Side-chain swaps in a minibinder against 6-carboxy-5,6,7,8-tetrahydropterin synthase

The starting design was a 66-residue minibinder that laid two helices across the strands and loops of a bacterial 6-carboxy-5,6,7,8-tetrahydropterin synthase. Nothing was measured in the laboratory; every structure and every effect described here was computed.

Target sequence: MYELVIKSQFAAAHNLRNYGGECESLHGHNWLVEVFIRAEALGPGGMVLDFGILKKEAEGVLQTLDHKYLNDLPYFEKREPSSENIARYIYEALVEKLRPYHIKPYKVTAWESEGAGASYMGEER

Starting design: SLERRRRQLESLIRKQERKIEKLERMLRSGRYDPAAVRRQIRDAKSLLAFLEDWLRKVEERIAAAQ

Structure prediction before any mutation:
């Protein structure tokens, strides 16, 4: 079993309306994002997946969040833009982006601060 | 409202500015891992730049509505 991990980041702002009741507080964070890929076997060059490809695809997804007020994004109309749902958003987008390479993320972790992170691992391995 | 958004952004910007000042003091103190502190400064400055750009856009919209 092999595991790849990459780290990338984005900066954004959000409000979590249901966290504090009706009162809205604007928050800004730098989210550190970790993307985990697992595989049983190696491909060409002794790699699970080229890190350059993985990083390019992940950074492409993060660009859709970076420098945004997340509440204005369609995905977050009915979902609070919590770190949990941010991790899910990134995971689901990467499932689509990595489909041509016949691989999907094992886990995505979004850290809103050094001590606070949320992960999404999909519904199945 | 645009005016409420402006005040929220101004508050966040001041918070980021104070955070950067604290991090710069930590870097100068020599008591912390300099690579980790420099990374935190870079990240805080990135968020600050985003907030400042957003504030500029909000201020433009307020001026245009007058």
């Amino acid at each position: 079993m092999y595991e790849l991990v990459i780290k990338s980041q984005f900066a954004a702002a959000h409000n979590l309306r249901n966290y504090g009741g009706e009162c809205e507080s604007l928050h800004g964070h730098n989210w550190l994002v970790e993307v985990f890929i697992r595989a049983e076997a190696l491909g060409p060059g002794g790699m699970v997946l080229d890190f350059g490809i993985l990083k390019k695809e992940a950074e492409g997804v993060l660009q859709t969040l970076d420098h945004k007020y997340l509440n204005d994004l369609p995905y977050f109309e009915k979902r609070e833009p919590s770190s949990e749902n941010i991790a899910r958003y990134i995971y689901e987008a990467l499932v689509e982006k990595l489909r041509p390479y016949h691989i999907k993320p094992y886990k995505v972790t979004a850290w809103e601060s050094e001590g606070a992170g949320a992960s999404y691992m999909g519904e199945e391995r | 409202s645009l005016e409420r958004r402006r005040r929220q952004l101004e508050s966040l910007i001041r918070k980021q500015e104070r955070k950067i000042e604290k991090l710069e003091r930590m870097l100068r103190s020599g008591r912390y891992d300099p690579a980790a502190v420099r990374r935190q400064i870079r990240d805080a400055k990135s968020l600050l730049a985003f907030l400042e750009d957003w504030l500029r856009k909000v201020e433009e919209r307020i001026a245009a509505a007058q």

On the binder's first helix, Arg5, Gln8, Leu9 and Leu12 gathered around the target's loop residue Leu26. Arg5 also hydrogen-bonded to target Tyr69, and Leu12 reached target His27. On the second helix, Asp43 and Leu47 lay over the target's strands, while Phe50 and Trp54 bridged strand and loop. Each mutant was made from the best design so far, called the parent, and compared with it. All swapped residues belong to the binder.

The mutant combining Ser11 to Arg with Asp43 to Met was predicted to perform better than the starting design. Position 11 made no steady contact before or after. Met43 gave up the aspartate's hydrogen bond to target Gln9 and packed against that residue instead, keeping the packing and backbone hydrogen bond with target Asn30. A flexible, uncharged side chain may suit this strand surface, but the two swaps were not separated. Both were carried forward.

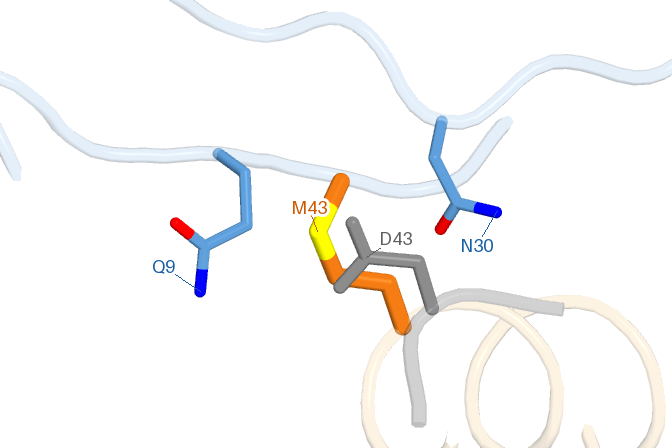
Asp43 to Met beside target Gln9 and Asn30, with the old side chain gray, the new one orange and the target's residues blue. Dashes in these pictures mark polar contacts in a single prediction; the text counts only contacts that most of the models share.

Swapping Gln8 to Glu increased predicted binding. Both side chains packed against target Leu26, but the binder's Arg11 now hydrogen-bonded to the Leu26 backbone. The glutamate, about a helical turn from Arg11, may have helped to orient it. This mutant became the parent.

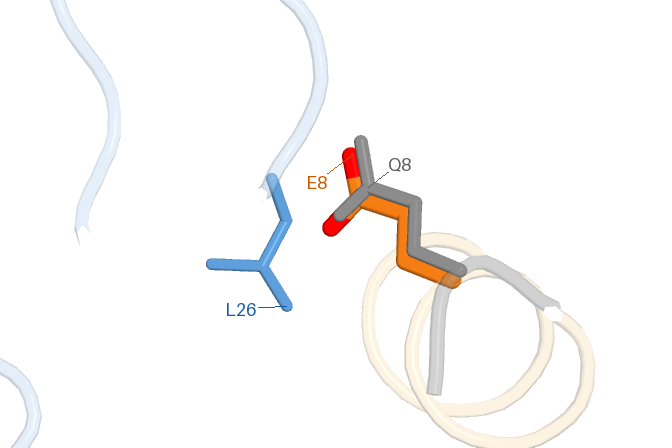
Gln8 to Glu beside target Leu26.

After the swap of Arg5 to Met, the computed affinity was lower. Methionine still packed against target Tyr69 but lost the hydrogen bond to it, suggesting that the arginine's polar tip mattered as well as its long stem.

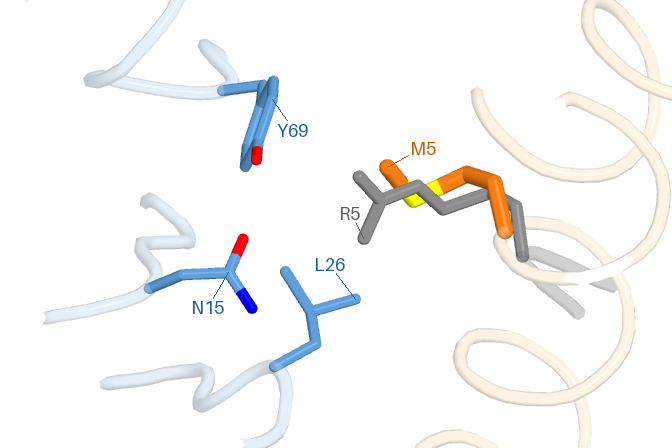
Arg5 to Met with target Asn15, Leu26 and Tyr69.

With Arg5 to Lys and Trp54 to Leu together, the modelled association deteriorated sharply. Arg5 had bonded to target Tyr69, and Trp54 had covered target Ala13, Leu26 and Tyr69. The mutant could not be placed reliably on the target, so its contacts were unknown and neither swap could be singled out.

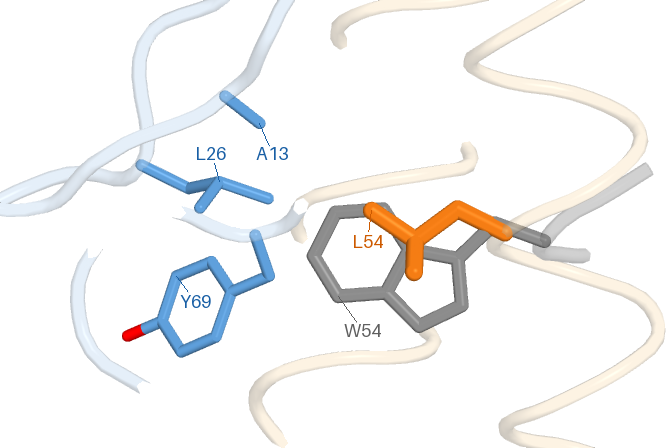
Trp54 to Leu with target Ala13, Leu26 and Tyr69.

Trp54 to Phe was expected to make an inferior binder. The smaller ring kept target Leu26 and Tyr69 but no longer reached Ala13, and a new hydrogen bond from binder Arg5 to target Asn15 did not make up the difference. The site appeared to need the full span of the indole.

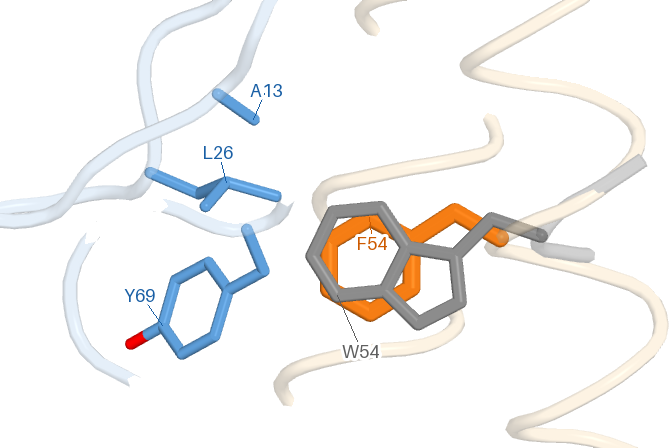
Trp54 to Phe with target Ala13, Leu26 and Tyr69.

The sequence containing Arg5 to Ile and Leu47 to Tyr was predicted to bind far more loosely, and no dependable pose emerged. Isoleucine could not supply the side-chain hydrogen bond to target Tyr69, and tyrosine may have been too bulky where Leu47 had lain against target Ala11, Gly28 and His29. Either swap could have been responsible.

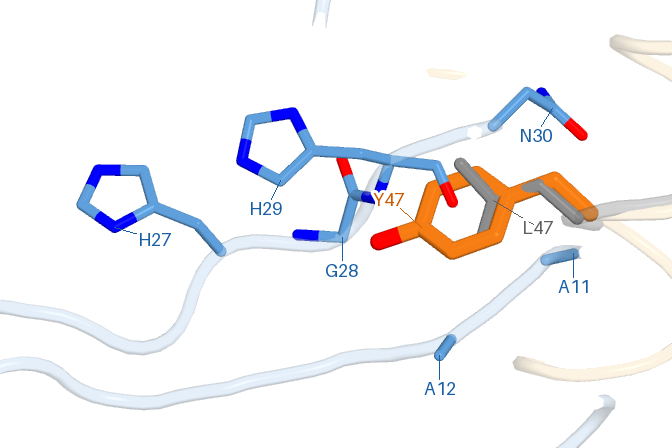
Leu47 to Tyr, laid onto the parent's pose, with target Ala11, Ala12, His27, Gly28, His29 and Asn30.

The Leu12 to Ala mutant performed far worse than the parent in the prediction. Leucine had packed against target Leu26 and His27, whereas alanine only grazed Leu26. The binder also lost the bond from Arg11 to the Leu26 backbone and the contact of Trp54 with target Ala13, as though Leu12 helped to seat both helices.

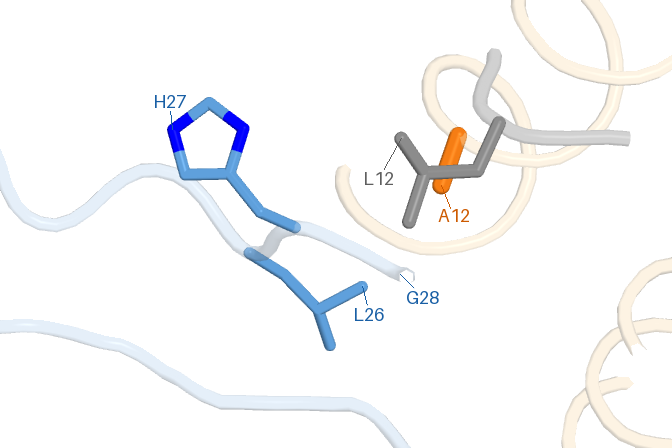
Leu12 to Ala with target Leu26, His27 and Gly28.

Ser46 to Asp brought an increase in computed binding. Serine had only brushed target Ala11, Asn30 and His67. Aspartate packed against His67 and hydrogen-bonded to it, while binder Leu47 gained a contact with Asn30. These gains apparently outweighed the like charge of nearby target Asp66, and the swap was kept in the new parent.

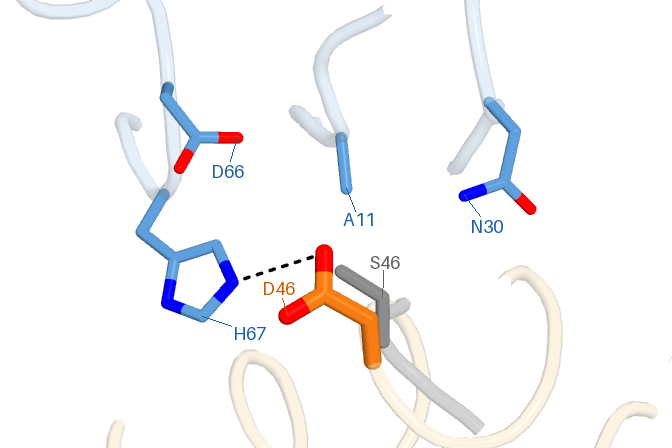
Ser46 to Asp with target Ala11, Asn30, Asp66 and His67.

After Leu12 to Ile and Asp46 to Ala, the predicted affinity was much lower. Isoleucine, which branches closer to the backbone, kept target Leu26 but lost His27. Alanine gave up the hold on target His67, and binder Leu47 lost target Asn30. Both helices shed contacts, and the cost could not be divided between the swaps.

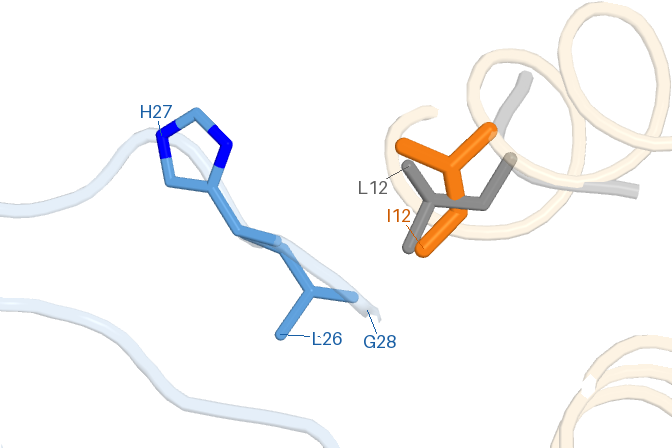
Leu12 to Ile with target Leu26, His27 and Gly28.

With Arg11 to Leu and Trp54 to Val, the computed association weakened greatly, leaving no trustworthy pose. In this parent Arg11 only skimmed target Ser25, whereas Trp54 spanned target Ala13, Leu26 and Tyr69. The much smaller valine was the likelier cause, although this mutant alone could not establish that.

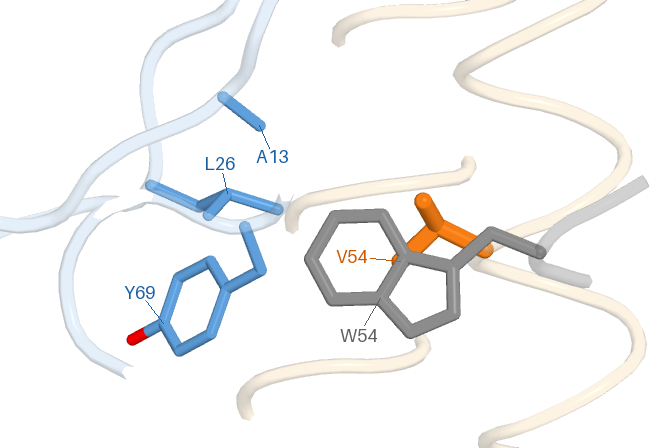
Trp54 to Val with target Ala13, Leu26 and Tyr69.

With Arg5 to Tyr installed, the design was expected to be a far poorer binder, and its position on the target became uncertain. Arginine had packed against target Leu26 and Tyr69 and hydrogen-bonded to the latter. A rigid ring, even one bearing a hydroxyl, presumably could not reproduce that arrangement.

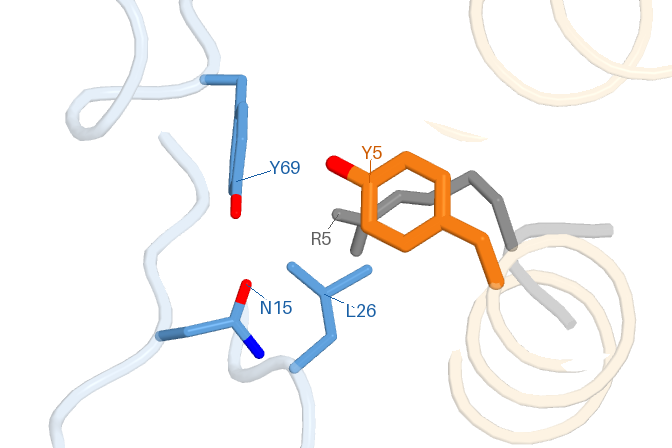
Arg5 to Tyr with target Asn15, Leu26 and Tyr69.

The sequence containing Phe50 to His was modelled as binding much more loosely, with no reliable placement. Phenylalanine had rested on target Ala12, Ala13, His67 and Lys68. The smaller, more polar imidazole was probably a poor match for the alanine methyl groups in this patch.

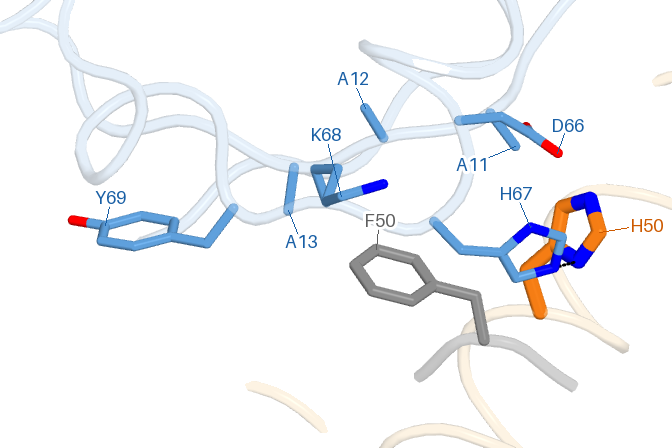
Phe50 to His with target Ala11 through Ala13 and Asp66 through Tyr69.

The Asp46 to Tyr mutant was predicted to perform worse than the parent. Tyrosine removed the like-charge pairing, packed against target Ala11, Asp66 and His67, and hydrogen-bonded to Asp66. However, the hydrogen bond to His67 disappeared, as did the contact of binder Leu47 with target Asn30, so broader packing at position 46 evidently did not compensate.

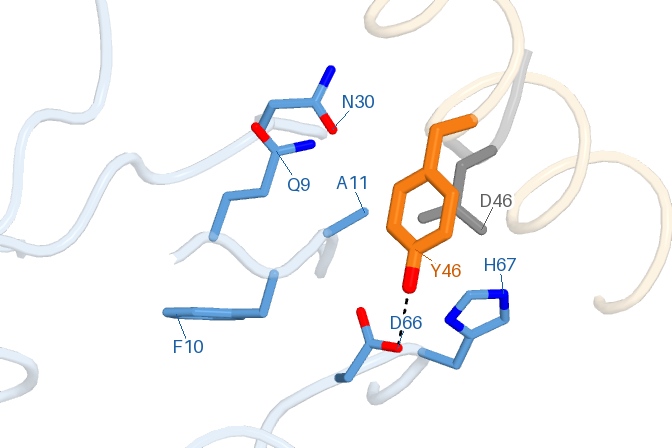
Asp46 to Tyr with target Gln9, Phe10, Ala11, Asn30, Asp66 and His67.

Asp46 to Asn caused a large decrease in predicted binding. The neutral amide kept a hydrogen bond to target His67 but no longer packed against it, and binder Leu47 again lost target Asn30. A hydrogen bond alone thus seemed insufficient. The carboxylate itself may have mattered, though the contacts did not fully explain so large a drop.

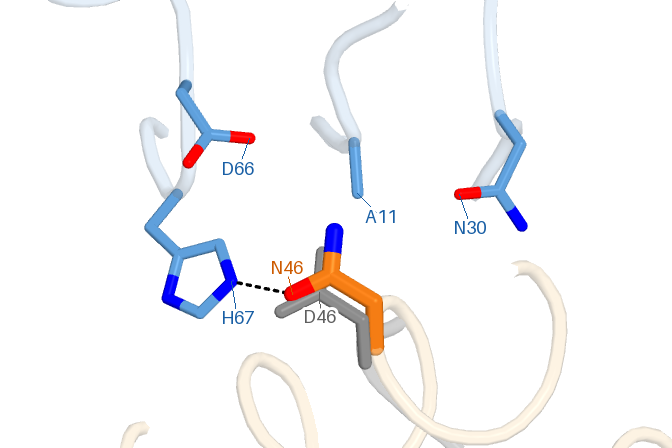
Asp46 to Asn with target Ala11, Asn30, Asp66 and His67.

After Glu8 to Asp, the computed affinity was about the same. The shorter acid still packed against target Leu26, suggesting that charge counted for more than length here. The parent retained Glu8.

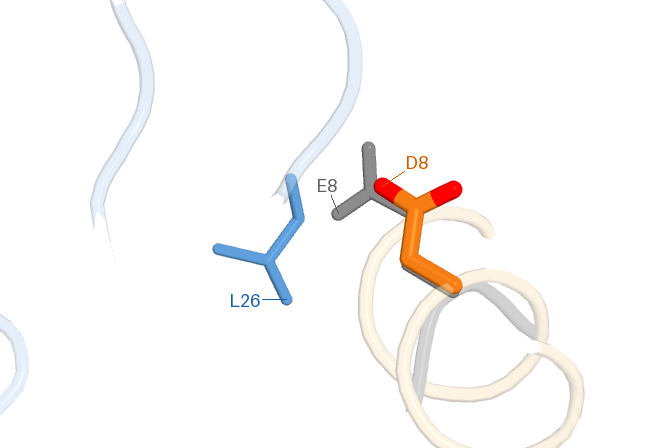
Glu8 to Asp beside target Leu26.

With Arg11 to Leu alone, the modelled association seemed to hold. The arginine's faint touch on target Ser25 gave way to no steady contact, at no evident cost. This pointed to Trp54 to Val as the damaging swap in the earlier pair. Arg11 stayed in the parent.

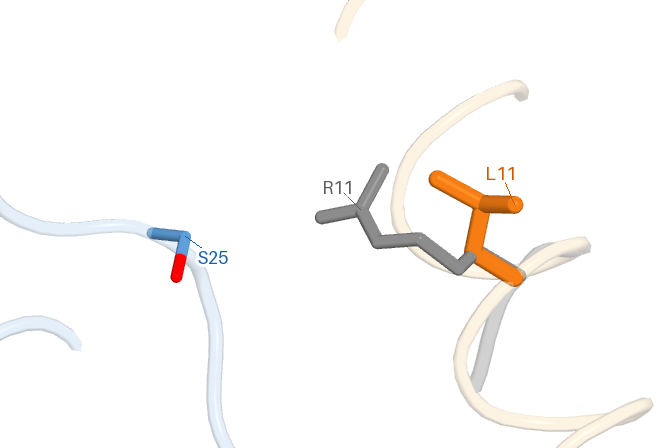
Arg11 to Leu near target Ser25.

Asp46 to His was expected to yield a weaker binder. Histidine packed against target Ala11, Asp66 and His67 and hydrogen-bonded to the latter two, including a backbone bond with His67. Elsewhere, binder Leu9 lost target Leu26 and binder Leu47 lost target Asn30. The ring may have made its local contacts at the expense of how the helices sat.

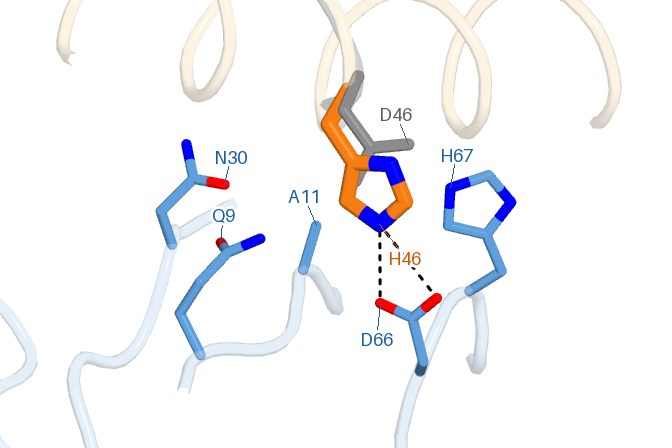
Asp46 to His with target Gln9, Ala11, Asn30, Asp66 and His67.

The best design overall carried Gln8 to Glu, Ser11 to Arg, Asp43 to Met and Ser46 to Asp. It was predicted to bind far better than the starting design, with a confidently modelled interface.

Final design: SLERRRRELERLIRKQERKIEKLERMLRSGRYDPAAVRRQIRMAKDLLAFLEDWLRKVEERIAAAQ

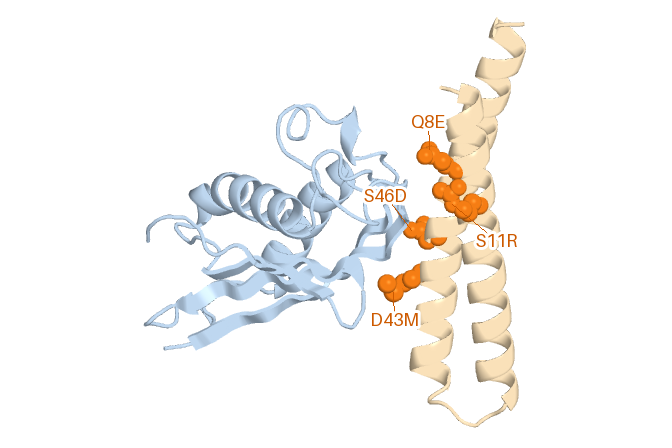
The whole final complex, with the target pale blue, the binder pale orange and the side chains that differ from the start as orange spheres.

The predictions favored a binder that closed around target Leu26 and Tyr69 and continued across the neighboring strands. On the first helix, this meant arginine at position 5 to bond with Tyr69, an acid of either length at 8, and leucines at 9 and 12, the latter reaching target His27. Position 11 tolerated arginine or leucine. On the second helix, it meant Phe50 on the patch around target Ala12 and His67, Trp54 spanning target Ala13, Leu26 and Tyr69, and aspartate at 46 against His67 despite the adjacent Asp66. Met43 and Leu47 covered the strands near target Asn30, although neither position was tested alone. The predictions argued against smaller side chains at 12 and 54, a polar ring at 50, methionine or tyrosine at 5, and an amide or ring at 46, even one that added local contacts.